Biochemist: The target is an archaeal Roadblock/LAMTOR2 domain-containing protein.

Target sequence: MVSKLEMVLKELNTNGNFRASLFSTGTGLVLASQKAEDIDERVVAAMSSLLSDSAYKAREELDLSNLSSMKIKFENDLIIMQNIPMPEEDNQFLLAILGRAPESEEVEKYYDDLIQWAVDNAKEDLRKLSSI

Starting minibinder: FNLELNLKGISKEDIRKVAEAGRRSEFSEEENRLIARLAKMALAGSKTFREFVKKYGEDETTQAFAELFVIAEMFVDWLDN

The two are predicted to dock like this:
């Protein structure tokens, strides 16, 4: 059965031409993922786990507020990690994306708009999954 | 807070060195100089990083973010072009 979260990720990847995306808990448990056929699913899982570990450690060592988002830019590739806070449940979730380096600031802004759309359309289902 | 780590133009070897040091959480003098140089290059565009350097000092801020290079290393071989 294809979940709504996976449909959101599929649409996200199609519109942004992303290679992979996932929703996870703040502890790194993958809840839904979509990847291109040539992407190793272990890479997606490792992204989620390391994101959670790195964000958690940086927060504790520097006494910071929650990380809102992080981008890692390579020569031709971009990794985006977006925090999805759930204030009423004292939980947070993550959206992680592996894509291509944006060609312009306008394309990067378009990525930001797609991310916001994906978050908005995922929150209700993320809440339901955390309750089960 | 928001963070941008720009690794364009940084060699795979340097990324690997910093990631290995980050996994140990222990840095030699040579590693500290490499980390400081790479952090300035990769995080120079982040106002958040510069604010933390002012508040906590460069060494403490750099060490706190060294583990982000572990994430970068795990993708280096996969991103091979």
């Amino acid at each position: 059965m294809v979940s709504k979260l996976e449909m959101v990720l599929k649409e996200l990847n199609t519109n942004g031409n992303f290679r992979a995306s996932l929703f996870s808990t703040g502890t790194g448990l993958v809840l839904a993922s979509q990847k291109a056929e040539d992407i190793d699913e272990r890479v997606v899982a490792a992204m989620s786990s390391l994101l959670s570990d790195s964000a958690y450690k940086a927060r504790e060592e520097l006494d910071l507020s929650n990380l809102s988002s992080m981008k890692i830019k390579f020569e031709n590739d971009l990794i985006i990690m977006q925090n999805i806070p759930m204030p009423e449940e004292d939980n947070q979730f993550l959206l992680a994306i592996l894509g291509r380096a944006p060609e312009s600031e306008e394309v990067e802004k378009y990525y930001d708009d797609l991310i916001q759309w994906a978050v908005d359309n995922a929150k209700e289902d993320l809440r339901k999954l955390s309750s089960i | 807070f928001n963070l941008e780590l720009n690794l364009k133009g940084i060699s795979k070897e340097d990324i690997r060195k910093v990631a290995e040091a980050g996994r140990r959480s222990e840095f030699s003098e040579e590693e500290n100089r490499l980390i400081a140089r790479l952090a300035k290059m990769a995080l120079a565009g982040s106002k958040t990083f510069r604010e933390f350097v002012k508040k906590y000092g460069e060494d403490e801020t750099t060490q706190a973010f060294a583990e982000l290079f572990v994430i970068a290393e795990m993708f280096v071989d996969w991103l091979d072009n």

Structural biologist: All structures and binding effects here are computed predictions, not experimental measurements.

Biochemist: The first trial is L68T+D80L, in the binder's fourth helix. Leu68 touches target Met70, while Asp80 has no steady partner. What happens?

Structural biologist: Computed binding goes up sharply, and this becomes the parent for further edits. The binder shifts, Thr68 keeps Met70 and hydrogen-bonds to target Ser54, and Leu80 meets target Phe74. Either the hydroxyl pairing or the added nonpolar contact could explain the gain.

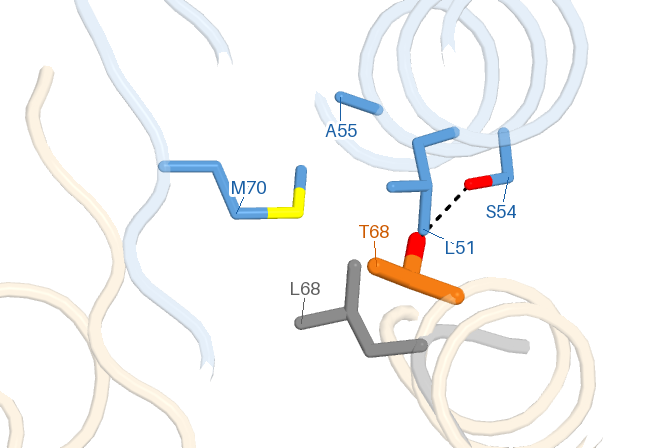
L68T is shown near target Ser54 and Met70, with the old side chain gray, the new one orange and target residues blue. The close-ups each come from a single predicted structure, whose polar contacts are dashed; the discussion ignores those that don't recur across predictions.

Biochemist: What about F1M+F65G? Phe1, on the binder's strand, touches target Leu64, Asn66 and Leu67; Phe65, on its fourth helix, touches target Ala58 and Leu62.

Structural biologist: The pair is predicted to impair binding severely, so the parent stays. No reliable placement emerges. Glycine may remove packing and loosen the helix, but the edits aren't separated.

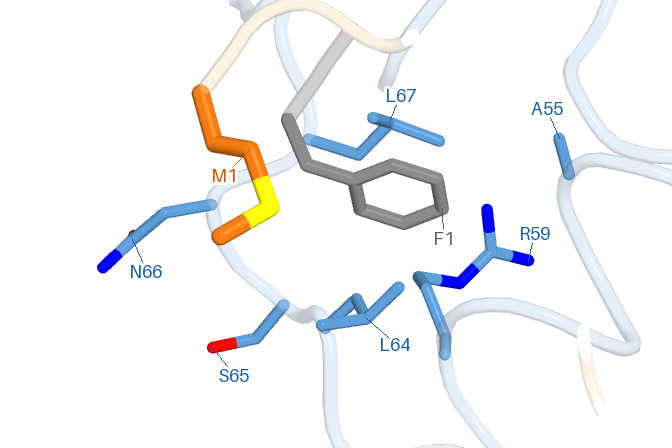
F1M is shown near target Leu64, Asn66 and Leu67.

Biochemist: And F1I+F65D, replacing those same two rings?

Structural biologist: Computed binding again falls steeply, with no trustworthy arrangement to inspect. A carboxylate facing target Ala58 and Leu62 would plausibly be costly to bury.

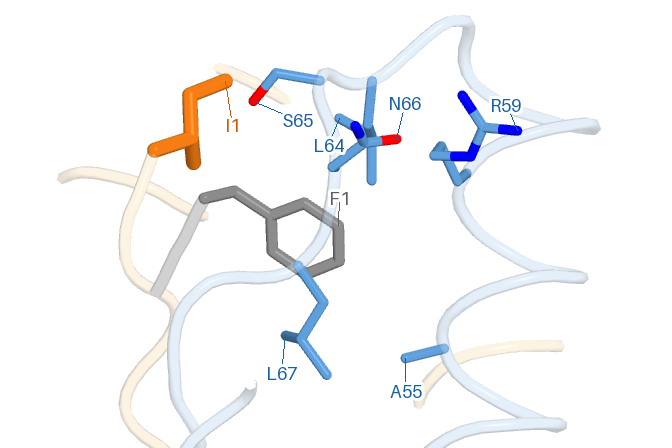
F1I is laid onto the parent's pose near target Leu64 and Leu67.

Biochemist: In L5V+F75E, the binder's strand residue Leu5 touches target Met70, and its helical Phe75 sits among target Val44, Met47, Leu51, Ile79 and Leu98. How does that fare?

Structural biologist: Predicted binding goes far down. Val5 keeps the backbone hydrogen bonds and adds target Ile72. Glu75 reaches target Leu50 but loses Val44, Leu51 and Leu98. Charge in that hydrophobic pocket is the likelier problem.

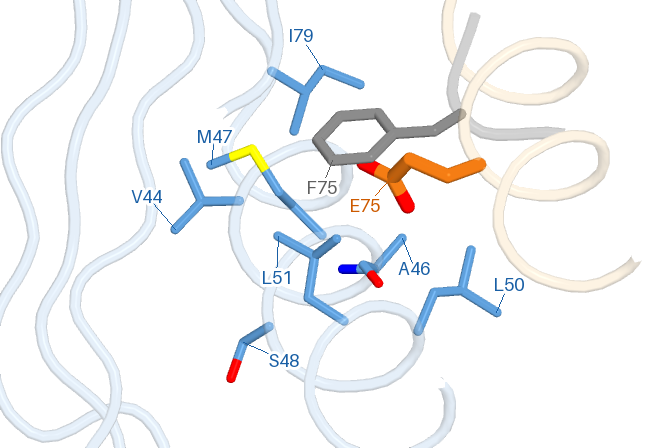
F75E is shown among target Met47, Leu50 and Ile79.

Biochemist: E4W+F75M changes that pocket residue along with binder Glu4, which forms a salt bridge with target Lys73 but lies near target Glu108. The result?

Structural biologist: A large drop in computed binding. Trp4 touches target Lys71, Leu78 and Glu108, giving up the salt bridge. Met75 loses Leu51 and Leu98, suggesting that a flexible nonpolar chain fills the pocket less well.

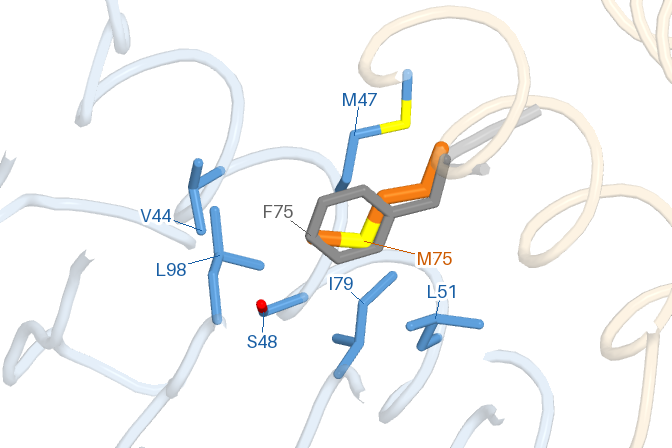
F75M is shown among target Val44, Met47 and Ile79.

Biochemist: How about K8H+F75L, pairing the pocket position with binder Lys8, a loop residue against target Phe74?

Structural biologist: It is predicted to impair binding. His8 hydrogen-bonds to the backbone of target Glu75, while Leu75 retains only Met47 and Ile79. Leucine probably lacks the ring's reach.

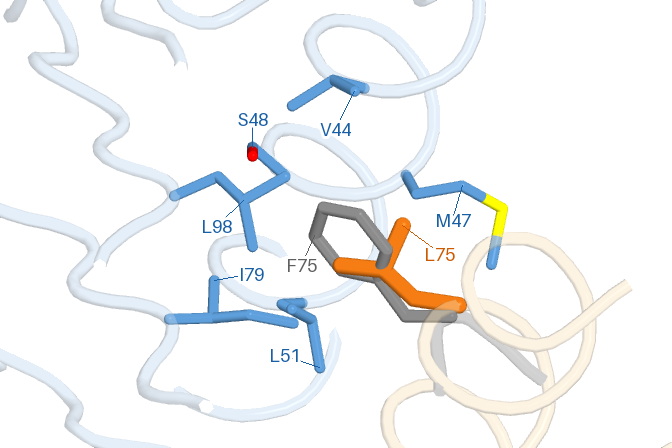
F75L is shown among target Met47, Leu51 and Ile79.

Biochemist: L3I+L5F changes two binder leucines that touch target Met70 and pair with the target's strand. What follows?

Structural biologist: Computed binding goes up, making this the parent. Backbone pairing persists, both residues keep Met70, and Phe5 adds target Ile72. The ring may cover the strand better, though Val5 also reached Ile72 and Ile3 could contribute.

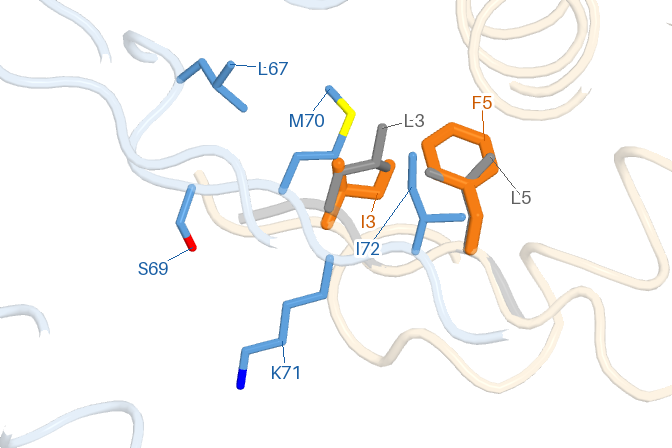
L3I+L5F is shown against target Met70 and Ile72.

Biochemist: What of A64Y+V76I? In the binder's fourth helix, Ala64 touches target Ala58, Glu61 and Leu62, and Val76 touches target Phe74.

Structural biologist: Predicted binding goes down. Ile76 adds target Ile72 and Ile79, but Tyr64 loses Ala58, and binder Tyr56 and Thr61 lose contacts nearby. Extra bulk may disturb a close fit.

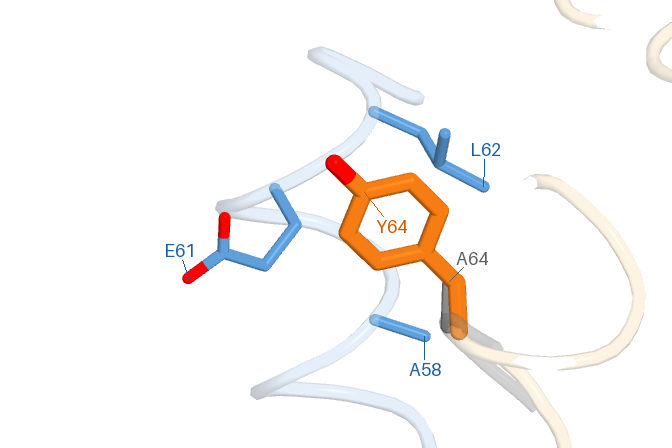
A64Y is shown beside target Ala58, Glu61 and Leu62.

Biochemist: And F65V+F75V? Binder Phe65 now touches target Ala58 and Leu64, with Phe75 still in its pocket.

Structural biologist: Together they are predicted to impair binding greatly. The binder shifts, Val65 has no steady contact, and Val75 keeps only target Ile79. Valine seems too short to replace these rings.

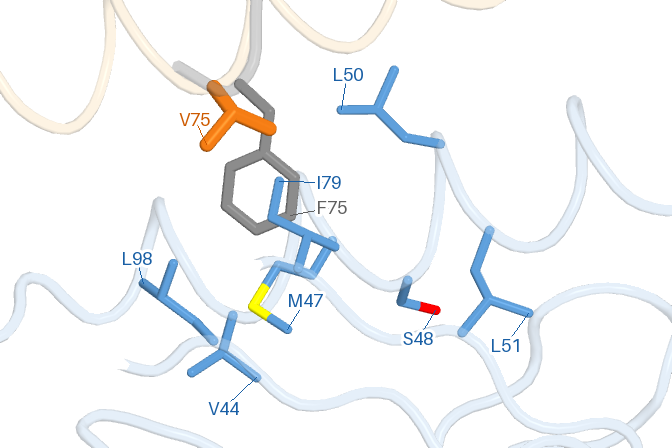
F75V is shown among target Met47, Ile79 and Leu98.

Biochemist: Next is F1M+F52A. Binder Phe1 lies along the target loop from Leu64 to Leu67, and Phe52, in the binder's third helix, touches that same Leu64.

Structural biologist: This is predicted to improve binding and becomes the parent. Met1 keeps the backbone hydrogen bonds and reaches target Ala55 and Arg59, while Ala52 only grazes Leu62 and Leu64. Removing two rings may ease crowding. It also points to Gly65 as the likelier cause of the F1M+F65G loss.

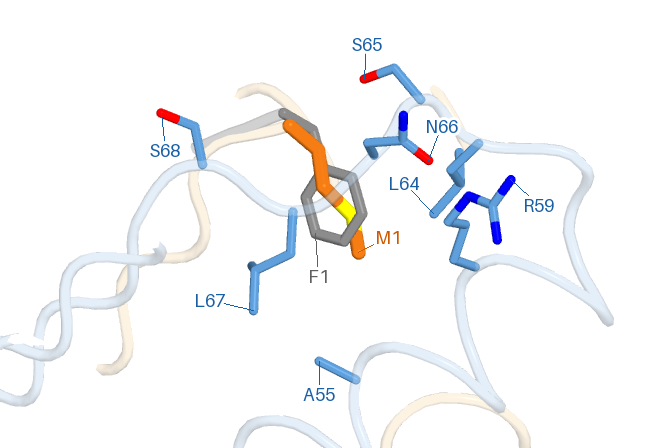
F1M is shown near target Ala55, Arg59 and Leu64.

Biochemist: What does F75A+L80G do, replacing the binder's pocket ring and its leucine against target Phe74?

Structural biologist: Computed binding drops heavily. Ala75 touches target Ile72 and Phe74 instead of the ring's partners, and Gly80 makes no steady contact. An emptied pocket probably explains much of it.

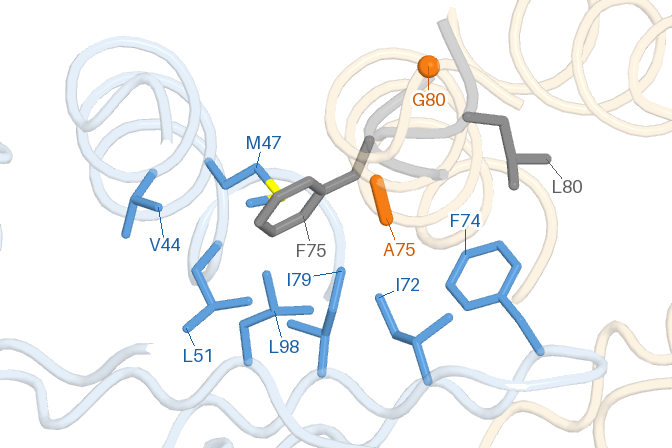
F75A+L80G is shown near target Met47, Ile72 and Phe74.

Biochemist: I3K+F75W changes the pocket ring and binder Ile3, which touches target Leu67 and Met70. What is predicted?

Structural biologist: Severely impaired binding is predicted, and the binder cannot be placed with confidence. Lysine may bury a charge, or tryptophan may overfill the pocket; there are no contacts to decide between them.

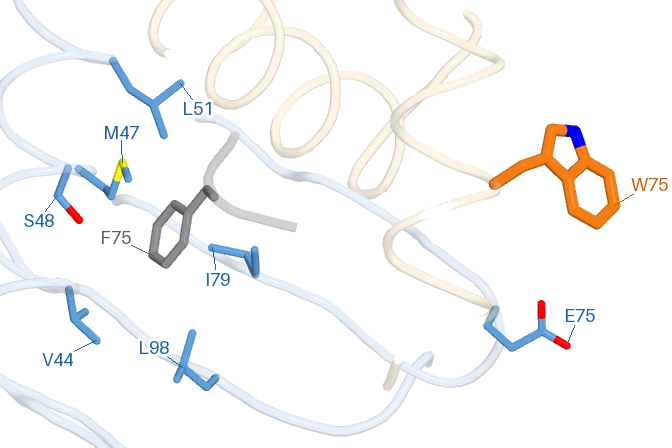
F75W is laid onto the parent's pose among target Met47, Leu51 and Ile79.

Biochemist: And L7R+F65Y? The binder's loop residue Leu7 touches target Ile72 and Phe74, while Phe65 meets target Ala58, Leu62 and Leu64.

Structural biologist: Computed binding goes down sharply. Arg7 loses Phe74, as do binder Lys8 and Leu80, and Tyr65 loses Leu64. Both edits bring polar groups to nonpolar surfaces, so either could be responsible.

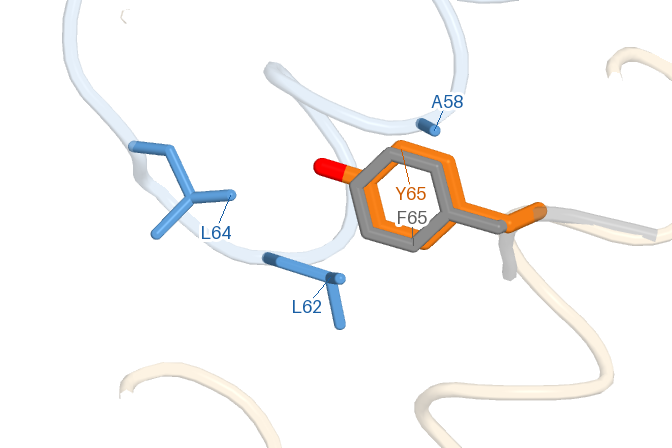
F65Y is shown beside target Ala58, Leu62 and Leu64.

Biochemist: For K8R+I71P, binder Lys8 touches target Lys73 and Phe74, and binder Ile71 touches target Leu50 and Leu51. How does it compare?

Structural biologist: Predicted binding goes down. Arg8 hydrogen-bonds to the backbone of target Glu75, but Pro71 loses Leu51. Proline lacks a backbone amide hydrogen and probably distorts the fourth helix.

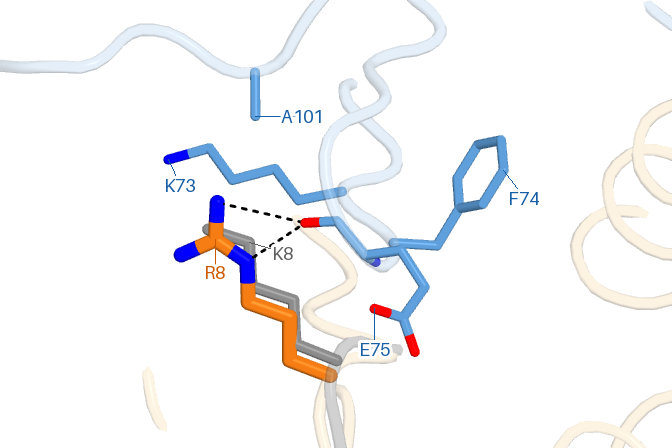
K8R is shown near target Lys73, Phe74 and Glu75.

Biochemist: What about M1F+L80Q? Binder Met1 touches target Ala55, Arg59, Leu64 and Leu67, and Leu80 rests on target Phe74.

Structural biologist: Computed binding is essentially unchanged, so the parent stays. Phe1 trades Ala55 for target Asn66, and Gln80 still touches Phe74. Both positions seem fairly tolerant, unless opposing effects cancel.

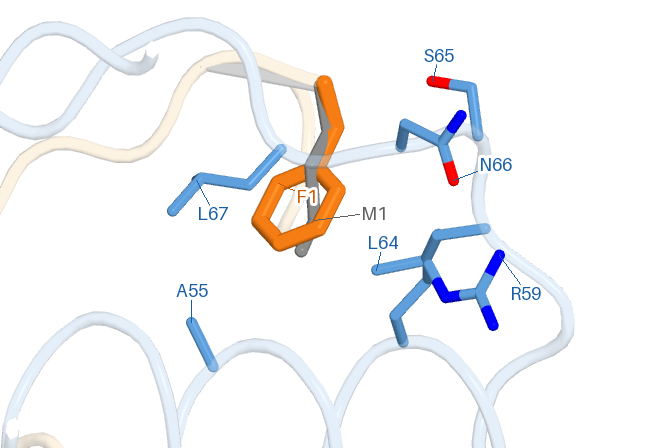
M1F is shown near target Arg59, Asn66 and Leu67.

Biochemist: And F5E+A52I? Binder Phe5 covers target Met70 and Ile72, while Ala52 just brushes target Leu62 and Leu64.

Structural biologist: There is a large fall in computed binding, with no dependable bound structure. Charge against the nonpolar strand surface is a plausible cause, though bulk at binder position 52 could contribute.

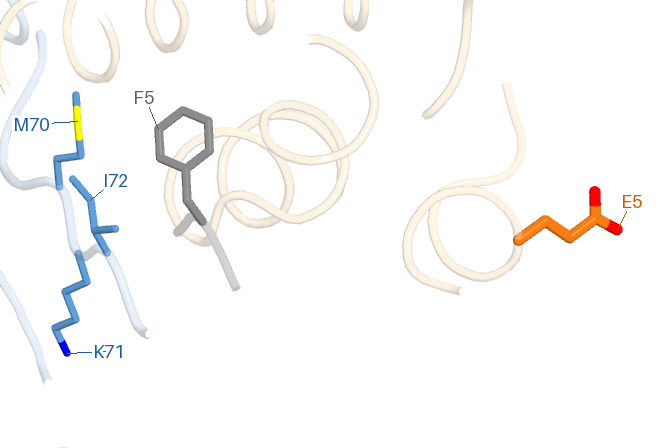
F5E is laid onto the parent's pose beside target Met70 and Ile72.

Biochemist: M1L+A64R changes binder Met1, between the target's helix and loop, and Ala64, against target Glu61 and Leu62. What happens?

Structural biologist: The edits are predicted to impair binding, even though Arg64 forms a salt bridge with Glu61. Leu1 loses target Ala55, and binder Phe65 loses target Leu64. As with tyrosine, a large residue at binder position 64 may fit poorly.

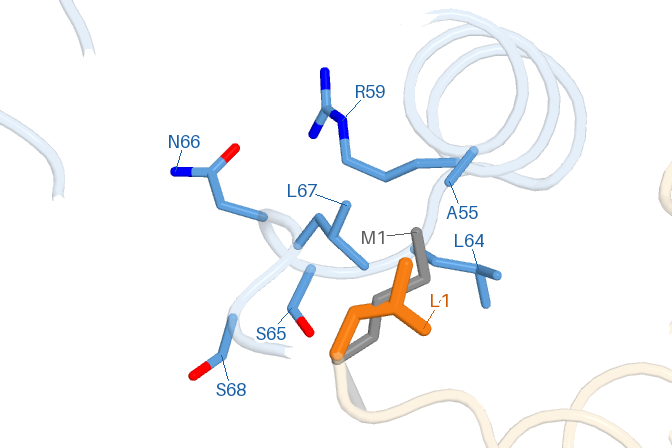
M1L is shown near target Ala55, Arg59 and Leu67.

Biochemist: Which design ranks best overall?

Structural biologist: The one carrying F1M+L3I+L5F+F52A+L68T+D80L, with a confidently modelled interface and predicted binding far above the start.

Its sequence: MNIEFNLKGISKEDIRKVAEAGRRSEFSEEENRLIARLAKMALAGSKTFREAVKKYGEDETTQAFAETFVIAEMFVDWLLN

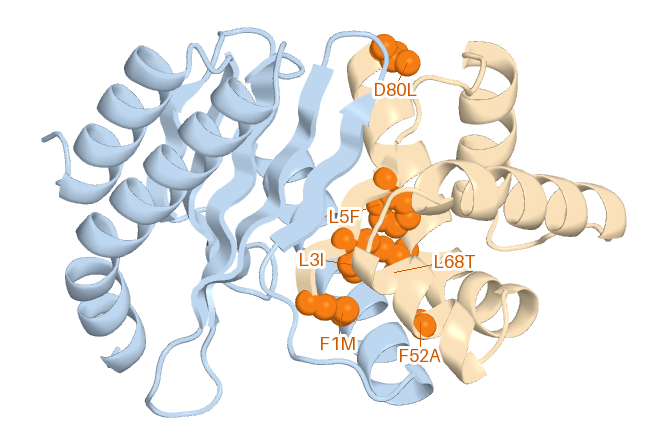
The final complex shows the target in pale blue and the binder in pale orange, with side chains that differ from the start as orange spheres.

Biochemist: What does this target want from a binder?

Structural biologist: The predictions favor a strand paired with target Ser69 to Lys73, beside a helix covering the neighboring hydrophobic surface. Along the binder's strand and loop, they favor methionine or phenylalanine at position 1, then nonpolar Ile3, Phe5 and Leu7 over target Met70, Ile72 and Phe74.

On the binder's helices, they favor Phe75 in the pocket, Phe65 against target Leu62 and Leu64, a Thr68 hydroxyl for target Ser54, nonpolar Ile71, and small residues at 52 and 64. Position 80 appears to accept leucine or glutamine.

Every trial replacing binder Phe65 or Phe75 lowers computed binding, although paired edits make each position's role an inference. The predictions argue against shrinking those rings, putting charge on the nonpolar patches, or placing glycine or proline within the contact helix.